# Editing a minibinder against the ADP-ribose pyrophosphatase YjhB

Our target was YjhB from Luteococcus, an ADP-ribose pyrophosphatase of the NUDIX family.

Target sequence: MSRHDDKAADGVADRAAAVLVEEGKVLLIKHTKPDDEYYVVPGGKVEQAESPEQACAREVMEEVNLTVQVGDLLDDFREEGRTQFFYRVTRTGGEVRLGDGPEKGRANDENRYEPVWIGLDELDEYEVHPKEAAKIIRRAAR

Starting binder, 64 residues: QLEEIFEKFLEKFKEWAEERGIDDPEQIAKLLEFFLGLFENFLNVTGDPEKAYELTIAAMERRQ

Co-folded model of the target and the binder:
Amino acid sequence: MSRHDDKAADGVADRAAAVLVEEGKVLLIKHTKPDDEYYVVPGGKVEQAESPEQACAREVMEEVNLTVQVGDLLDDFREEGRTQFFYRVTRTGGEVRLGDGPEKGRANDENRYEPVWIGLDELDEYEVHPKEAAKIIRRAAR
Amino acid sequence: QLEEIFEKFLEKFKEWAEERGIDDPEQIAKLLEFFLGLFENFLNVTGDPEKAYELTIAAMERRQ
């Protein structure tokens, strides 16, 4: 079976996200478009033959260029036939930068992706996706 | 053994790069660093070098 999730797979592939909190700040990816700006927890689709934890580990390297340990499952919820998993992660190496994964190939002058650190006490000032993320992120800080 | 798995990874990476015509030493070094990071993350999460190798190769093959 070909990989459905890198085309238009809606509701087939689960998703995994990585919550990395350091010094009271969480690592997010800032999406800047001509008429829109929002922040996303690093993560993506669980590929065939991957567990959600494995996808989380891969997405961190692909999106923000970090080596990590994947820790506790902080939360999961079902949405439109798929499960979104959120894991606490801790950095074991690397310096944050936009990784050499698929997102780097999509960046251009009009659509930019940038890793950013956002203070936990400032989260409500930002449009963070999904809406559940701020509560989950604060749980990771404990 | 981790050493043997690492050597297999390097051979696969070299083949992967050759198939794609990637011969700039600086680009090769950056790509190798990236895939080594993937391997390390997969090893951290699985604790199994063979599985980490398989997952890394799969990710490498998916890359355009």

The site lay along a target helix carrying E53, Q54, A57, R58, M61 and E62. Beside it ran the target's strand from T67 to V70, and nearby loops supplied E47, E50 and D100. The binder had three helices and faced this surface mainly with its second.

Every structure and outcome here was computed, and none was measured experimentally. We'll compare each mutant with the best design up to that point, which I'll call the reference. Edits always refer to the binder.

## P25->A, N44->A, V45->Q and R62->A

Let's begin in helix 2. N44 hydrogen-bonded to the backbone of target V68 and lay against Q69, while V45 rested on target E53, Q54 and A57. P25 had no steady contact. In helix 3, R62 touched target E47 and formed a salt bridge with E50, close to the like charge of target R58.

Relative to the reference, these edits were predicted to strongly disfavor complex formation. The mutant could not be placed reliably on the target. Losing polar contacts or crowding the valine's niche could explain that, and the starting design stayed.

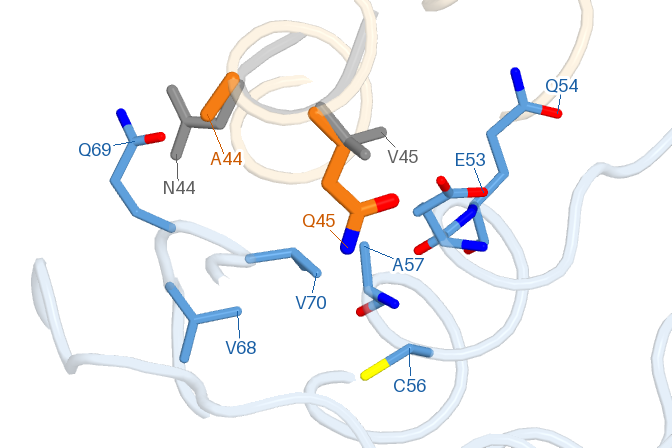
V45->Q and N44->A overlaid on the reference pose near target E53, Q54, V68 and Q69, with old side chains gray, new ones orange and target residues blue. Dashes in these pictures mark polar contacts in a single prediction; the description keeps to bonds found in a majority of the models.

## E15->K

E15 sat in helix 1, with no steady target contact. What this charge reversal produced was tighter predicted binding, and K15 was carried forward.

The lysine found no partner either, so contacts don't explain the gain. Perhaps a more positive binder suited this acidic site.

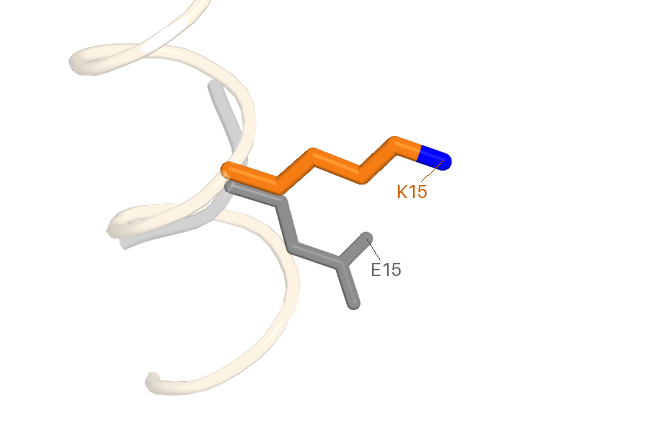
E15->K, with no target residue near enough to draw.

## L31->N, G37->N, N44->A and R62->A

In helix 2, L31 was off the interface, G37 grazed target M61 and T67, and N44 held the backbone of target V68. In helix 3, R62 paired with target E50.

The prediction in brief: these edits seemed to hurt binding badly, and they were dropped. No trustworthy pose emerged. N44->A and R62->A had also appeared in the first mutant, which cast suspicion on them without separating their effects.

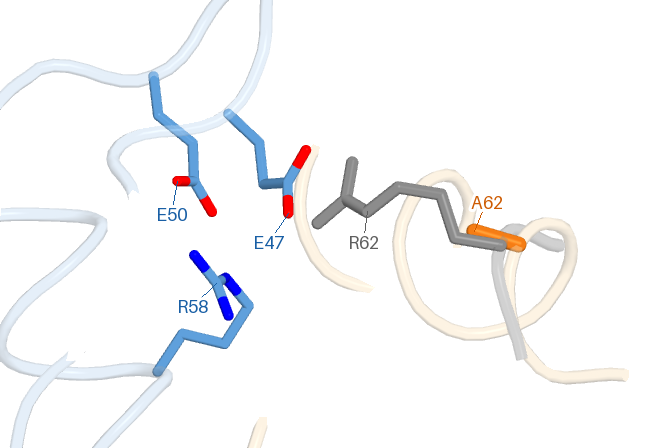
R62->A overlaid on the reference pose, near target E47, E50 and R58.

## N41->Y, L55->M, R62->A and R63->K

Consider N41, in helix 2, which hydrogen-bonded to the target backbone at A57, L66 and V68. In helix 3, L55 touched target Q54, R62 paired with target E50, and R63 bonded to the backbone of target D100.

Against the reference, this set was predicted to make complex formation far less favorable, and it was discarded. Its placement was uncertain. A compact amide can both donate and accept hydrogen bonds, and tyrosine probably couldn't reproduce that fit, though the other edits may have contributed.

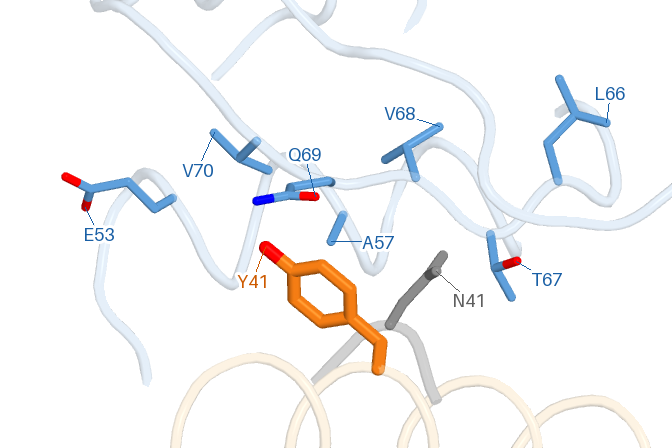
N41->Y beside target A57, L66, T67 and V68.

## E7->K, E18->K, F42->Y and G47->K

F42, in helix 2, lay against target Q54 and R58. E7 and E18 in helix 1, and G47 in a loop, had no steady partners. The result was tighter modelled binding, and this mutant became the reference.

Y42 kept the ring's packing and added hydrogen bonds to target E50 and R58. K47 just brushed target Q69, while K7 and K18 stayed clear. Elsewhere, R62 gained a salt bridge with target E47, and V45 lost its packing against target A57. Both the hydroxyl and the added positive charge plausibly helped.

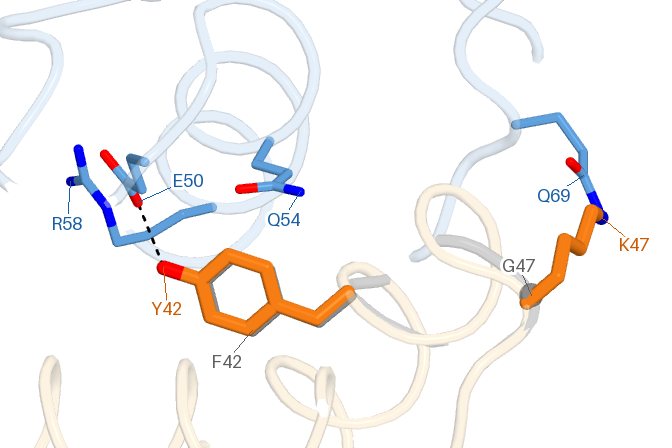
F42->Y and G47->K with target E50, Q54, R58 and Q69.

## N44->S, L55->T and R63->K

N44 bonded from helix 2 to the backbone of target V68. In helix 3, L55 touched target Q54, and R63 held target D100 by a backbone hydrogen bond and a salt bridge.

In short, the edits were predicted to hurt binding severely and weren't kept. The mutant had no dependable pose. Each replacement was shorter than the original, so lost reach is a reasonable guess, even though lysine preserved the charge.

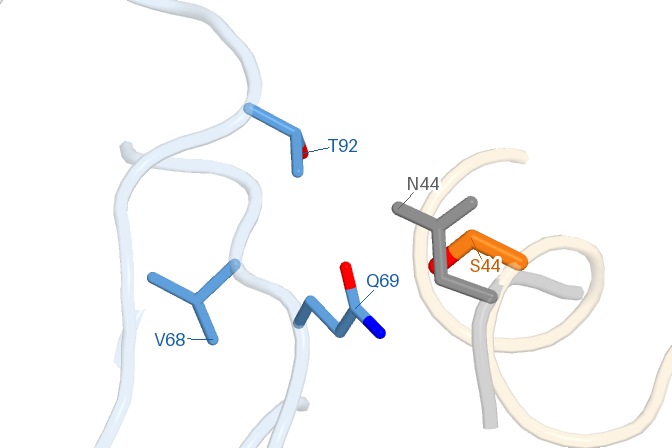
N44->S near target V68, Q69 and T92.

## I5->S, G37->Q, E40->A and K51->A

In helix 2, G37 skimmed target M61 and T67, and E40 leaned on that threonine. K51, in helix 3, grazed target A49 and Q54. I5, in helix 1, had no target partner.

Relative to the reference, the computed complex was less favorable, so the reference stood. Q37 packed against target M61 and F34 reached target G101, but S5, A40 and A51 made no steady contact. The new packing apparently didn't repay the losses, and serine may also have loosened the binder's fold.

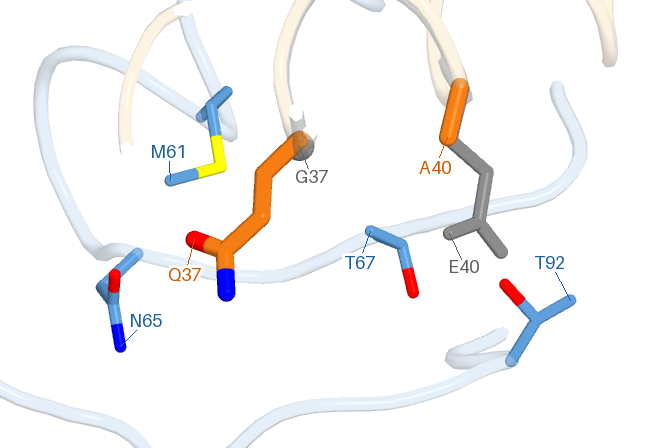
G37->Q and E40->A near target M61, N65, T67 and T92.

## I28->V, Y42->L, L43->Y and E54->K

Of these binder residues, only Y42 engaged the target, through E50, Q54 and R58. I28 and L43 shared helix 2 with it, and E54 sat in helix 3.

What these edits produced was much weaker predicted binding, and none was retained. L42 touched only target Q54, and the others remained off the interface. Losing tyrosine's hydrogen bonds and its packing against target R58 was a likely cost.

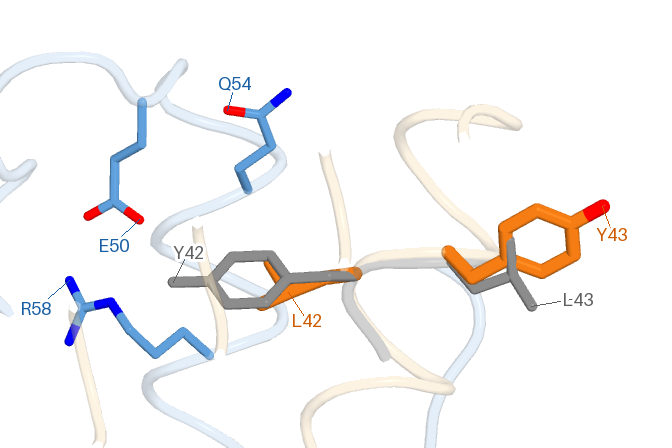
Y42->L and L43->Y with target E50, Q54 and R58.

## L38->A, A59->R and R62->I

L38, in helix 2, nestled against target R58 and M61. In helix 3, A59 lightly touched target R58, and R62 formed a salt bridge with target E47.

The short version: predicted binding suffered greatly, and the reference held. With no credible pose, we can only infer why. Alanine could have left a hollow, R59 could have repelled target R58, and isoleucine offered no charge for a salt bridge.

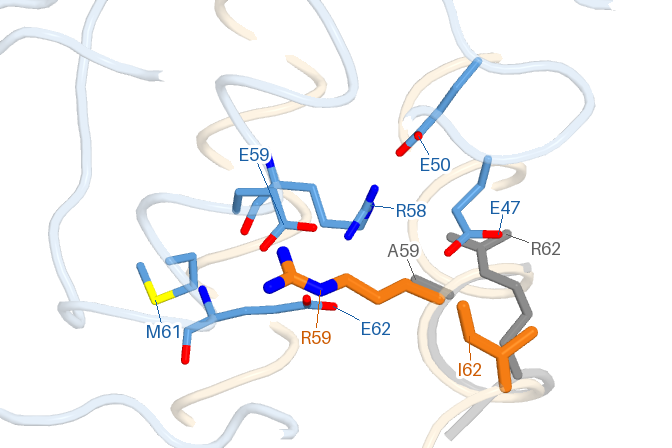
R62->I and A59->R overlaid on the reference pose, near target E47, E50, R58 and E62.

## F6->K, F9->Y and L32->S

F6 and F9 belonged to helix 1 and L32 to helix 2, and none steadily touched the target. Compared with the reference, these edits were predicted to favor complex formation, and all were carried forward.

The new side chains also stayed off the interface, but R63 gained packing and a salt bridge with target E62. A subtle helix shift or the extra positive charge might have been responsible. We can't credit any one edit.

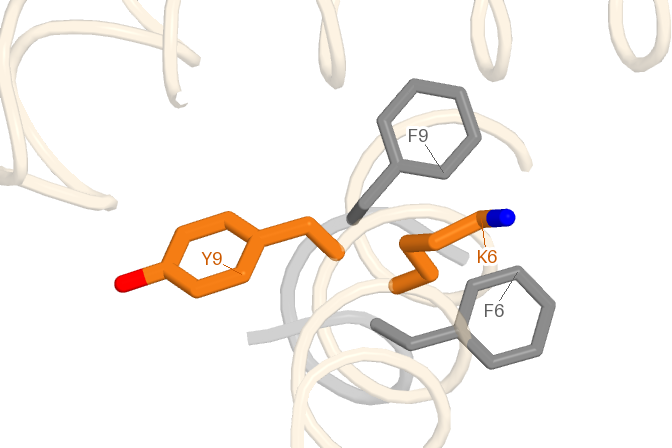
F6->K and F9->Y on superimposed binders, with no target residue near enough to draw.

## K8->E, Q27->R, L31->E and Y42->L

K8 in helix 1, and Q27 and L31 in helix 2, lacked target partners. Y42 bonded to target E50 and R58 and lay against Q54 and R58. The edits produced weaker modelled binding and were set aside.

Again L42 retained only target Q54, and the other new residues made no contact. A59 now packed against target R58, apparently without making up for the tyrosine.

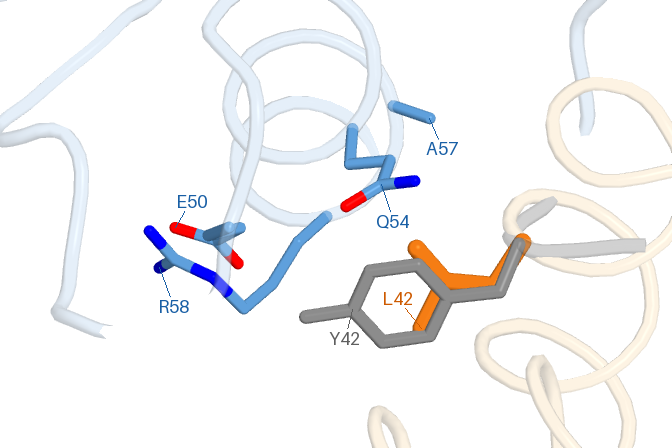
Y42->L with target E50, Q54, A57 and R58.

## G37->S, L38->Q and Q64->D

In helix 2, G37 brushed target M61 and T67, and L38 covered target R58 and M61. Q64, at the binder's tail, had no steady partner.

Put briefly, this set was predicted to hurt binding a great deal, and it was dropped. No pose could be trusted. Glutamine probably suited the greasy methionine and the arginine's hydrocarbon stem less well than leucine did, although position 38 wasn't changed alone.

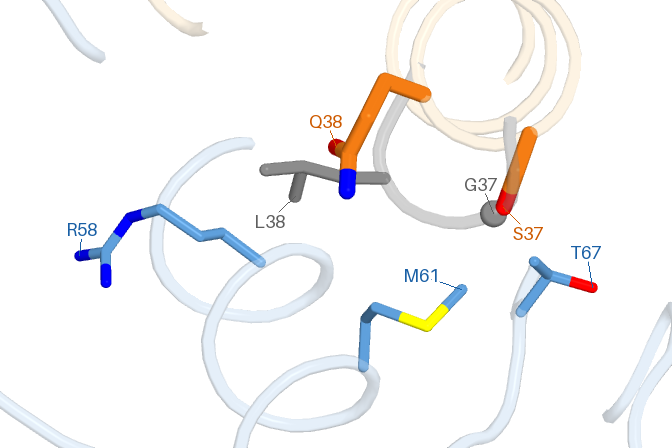
L38->Q and G37->S near target R58, M61 and T67.

## F34->Y, N41->S and R63->E

In helix 2, F34 rested on target M61 and E62, and N41 bridged the backbone of the target's helix and strand. In helix 3, R63 engaged target E62 and D100. Relative to the reference, predicted complex formation was strongly disfavored, and nothing was kept.

Y34 only grazed target E62. S41 touched target A57 but lost the backbone bonds, and E63 put a negative charge beside target E62. N44 traded packing against target Q69 for a hydrogen bond to T92. The missing bonds and the repulsion were both plausible causes.

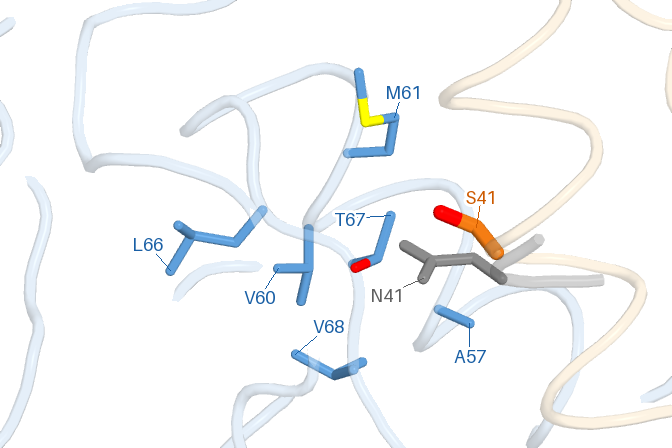
N41->S among target A57, L66, T67 and V68.

## Y42->F

This edit in helix 2 removed just the hydroxyl that bonded to target E50 and R58. What it produced was far weaker predicted binding, so Y42 stayed.

The mutant had no reliable placement. Here the hydroxyl was isolated, and its hydrogen bonds were the likely reason it mattered. Remember, though, that the starting design had found a pose with F42, so the size of this effect probably depended on the surrounding sequence.

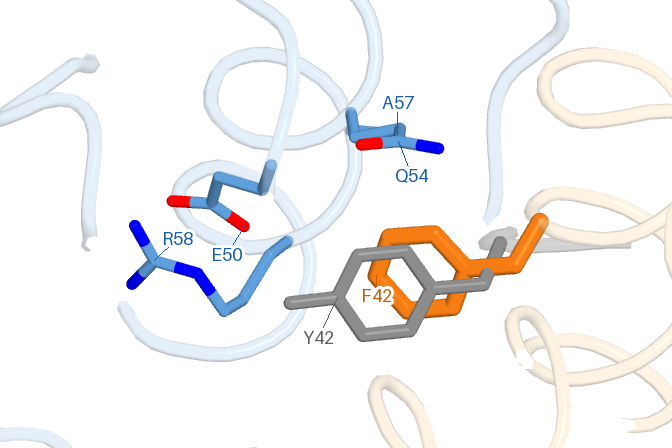
Y42->F beside target E50, Q54, A57 and R58.

## N44->E, K47->Y, R62->Q and R63->L

N44, in helix 2, bonded to the backbone of target V68, and K47, in the loop, skimmed target Q69. In helix 3, R62 paired with target E47, and R63 engaged target E62 and D100.

In a phrase, the prediction was much poorer binding, and the reference remained. The pose was unresolved. Removing three positive charges and adding a negative one probably suited this acidic surface badly.

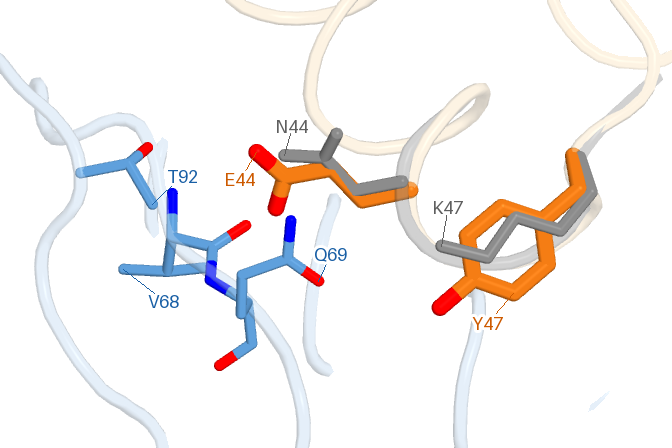
K47->Y and N44->E overlaid on the reference pose, near target V68, Q69 and T92.

## G37->Q, E40->A and R62->A

From helix 2, G37 grazed target M61 and T67, and E40 rested on the latter. From helix 3, R62 paired with target E47. Against the reference, these edits were computed to disfavor the complex strongly, and they weren't adopted.

Q37 packed against target M61 and T67, but A40 and A62 lost contact, and F34 slipped off target E62. The earlier mutant with G37->Q and E40->A had kept R62 and suffered less. That pointed toward the arginine, although other positions differed too.

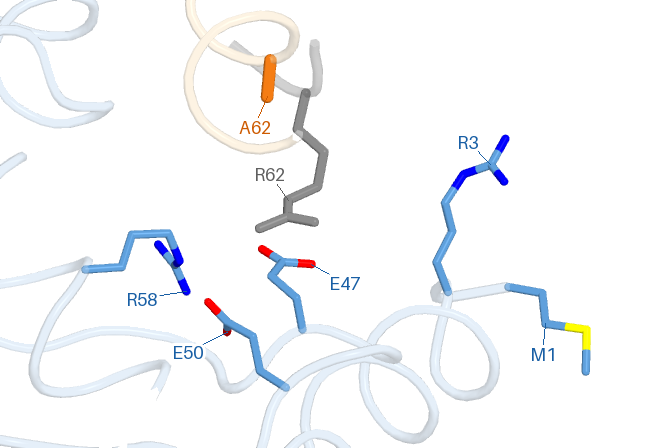
R62->A with target E47, E50 and R58.

## Y42->W

Y42 reached from helix 2 to target E50, Q54 and R58, and tryptophan offered a larger ring system with its own hydrogen-bond donor. The swap produced much weaker predicted binding, and tyrosine was retained.

No convincing pose was found. Taken with leucine and phenylalanine, this suggested that the position needed both a ring of suitable size and a precisely placed polar tip.

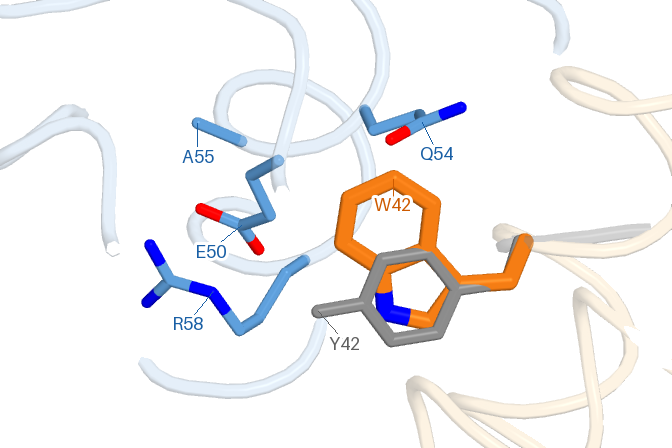
Y42->W overlaid on the reference pose, near target E50, Q54, A55 and R58.

## F34->L

F34, in helix 2, lay against target M61 and E62. The quick reading: this edit seemed neutral for predicted binding, and the reference kept F34.

L34 only brushed target M61. R62 lost its salt bridge with target E47 and R63 its packing against target E62, while A59 gained packing against target R58. Those losses were apparently tolerated or offset, which cautions us against treating every modelled contact as essential.

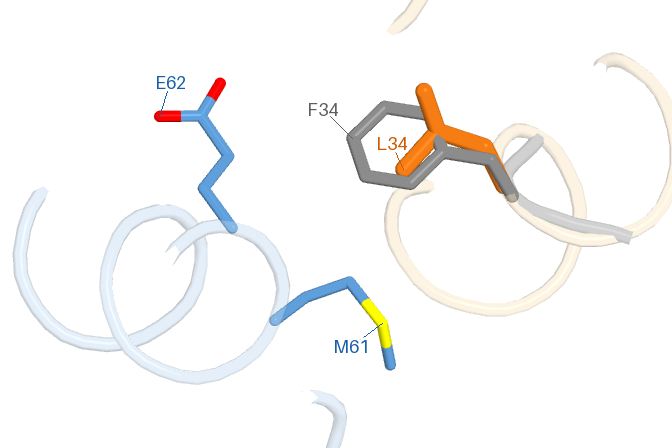
F34->L beside target M61 and E62.

## What the predictions favored

The best design carried F6->K, E7->K, F9->Y, E15->K, E18->K, L32->S, F42->Y and G47->K. It was predicted to bind far better than the starting design, with a confidently modelled interface.

Final sequence: QLEEIKKKYLEKFKKWAKERGIDDPEQIAKLSEFFLGLFENYLNVTKDPEKAYELTIAAMERRQ

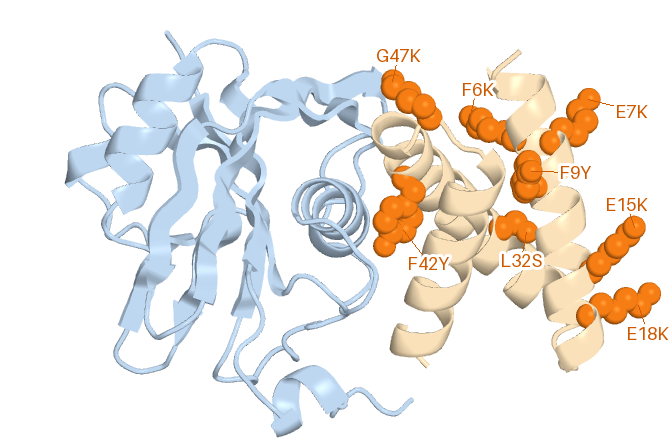
The whole final complex, with the target pale blue, the binder pale orange and side chains that differ from the start as orange spheres.

So what did this target want? The clearest preference was tyrosine at binder position 42, its ring against target Q54 and R58 and its hydroxyl bonded to target E50 and R58. Along the same helix, the predictions favored asparagines at 41 and 44 to meet the target's backbone, leucine at 38 against target R58 and M61, and a compact valine at 45. Those preferences came from combined edits, so hold them more loosely. Position 34 accepted either phenylalanine or leucine.

In helix 3, the predictions favored arginines at 62 and 63, long and positive enough to engage target E47, E62 and D100. Every improvement also made the binder more positive, mostly away from the interface, although added charge didn't rescue a mutant that lost Y42.

If you designed against this site, the predictions would steer you away from replacing that tyrosine, resizing the backbone-binding asparagines, making position 38 small or polar, combining a larger residue at 37 with alanine at 40, or stripping the arginines from the end of helix 3.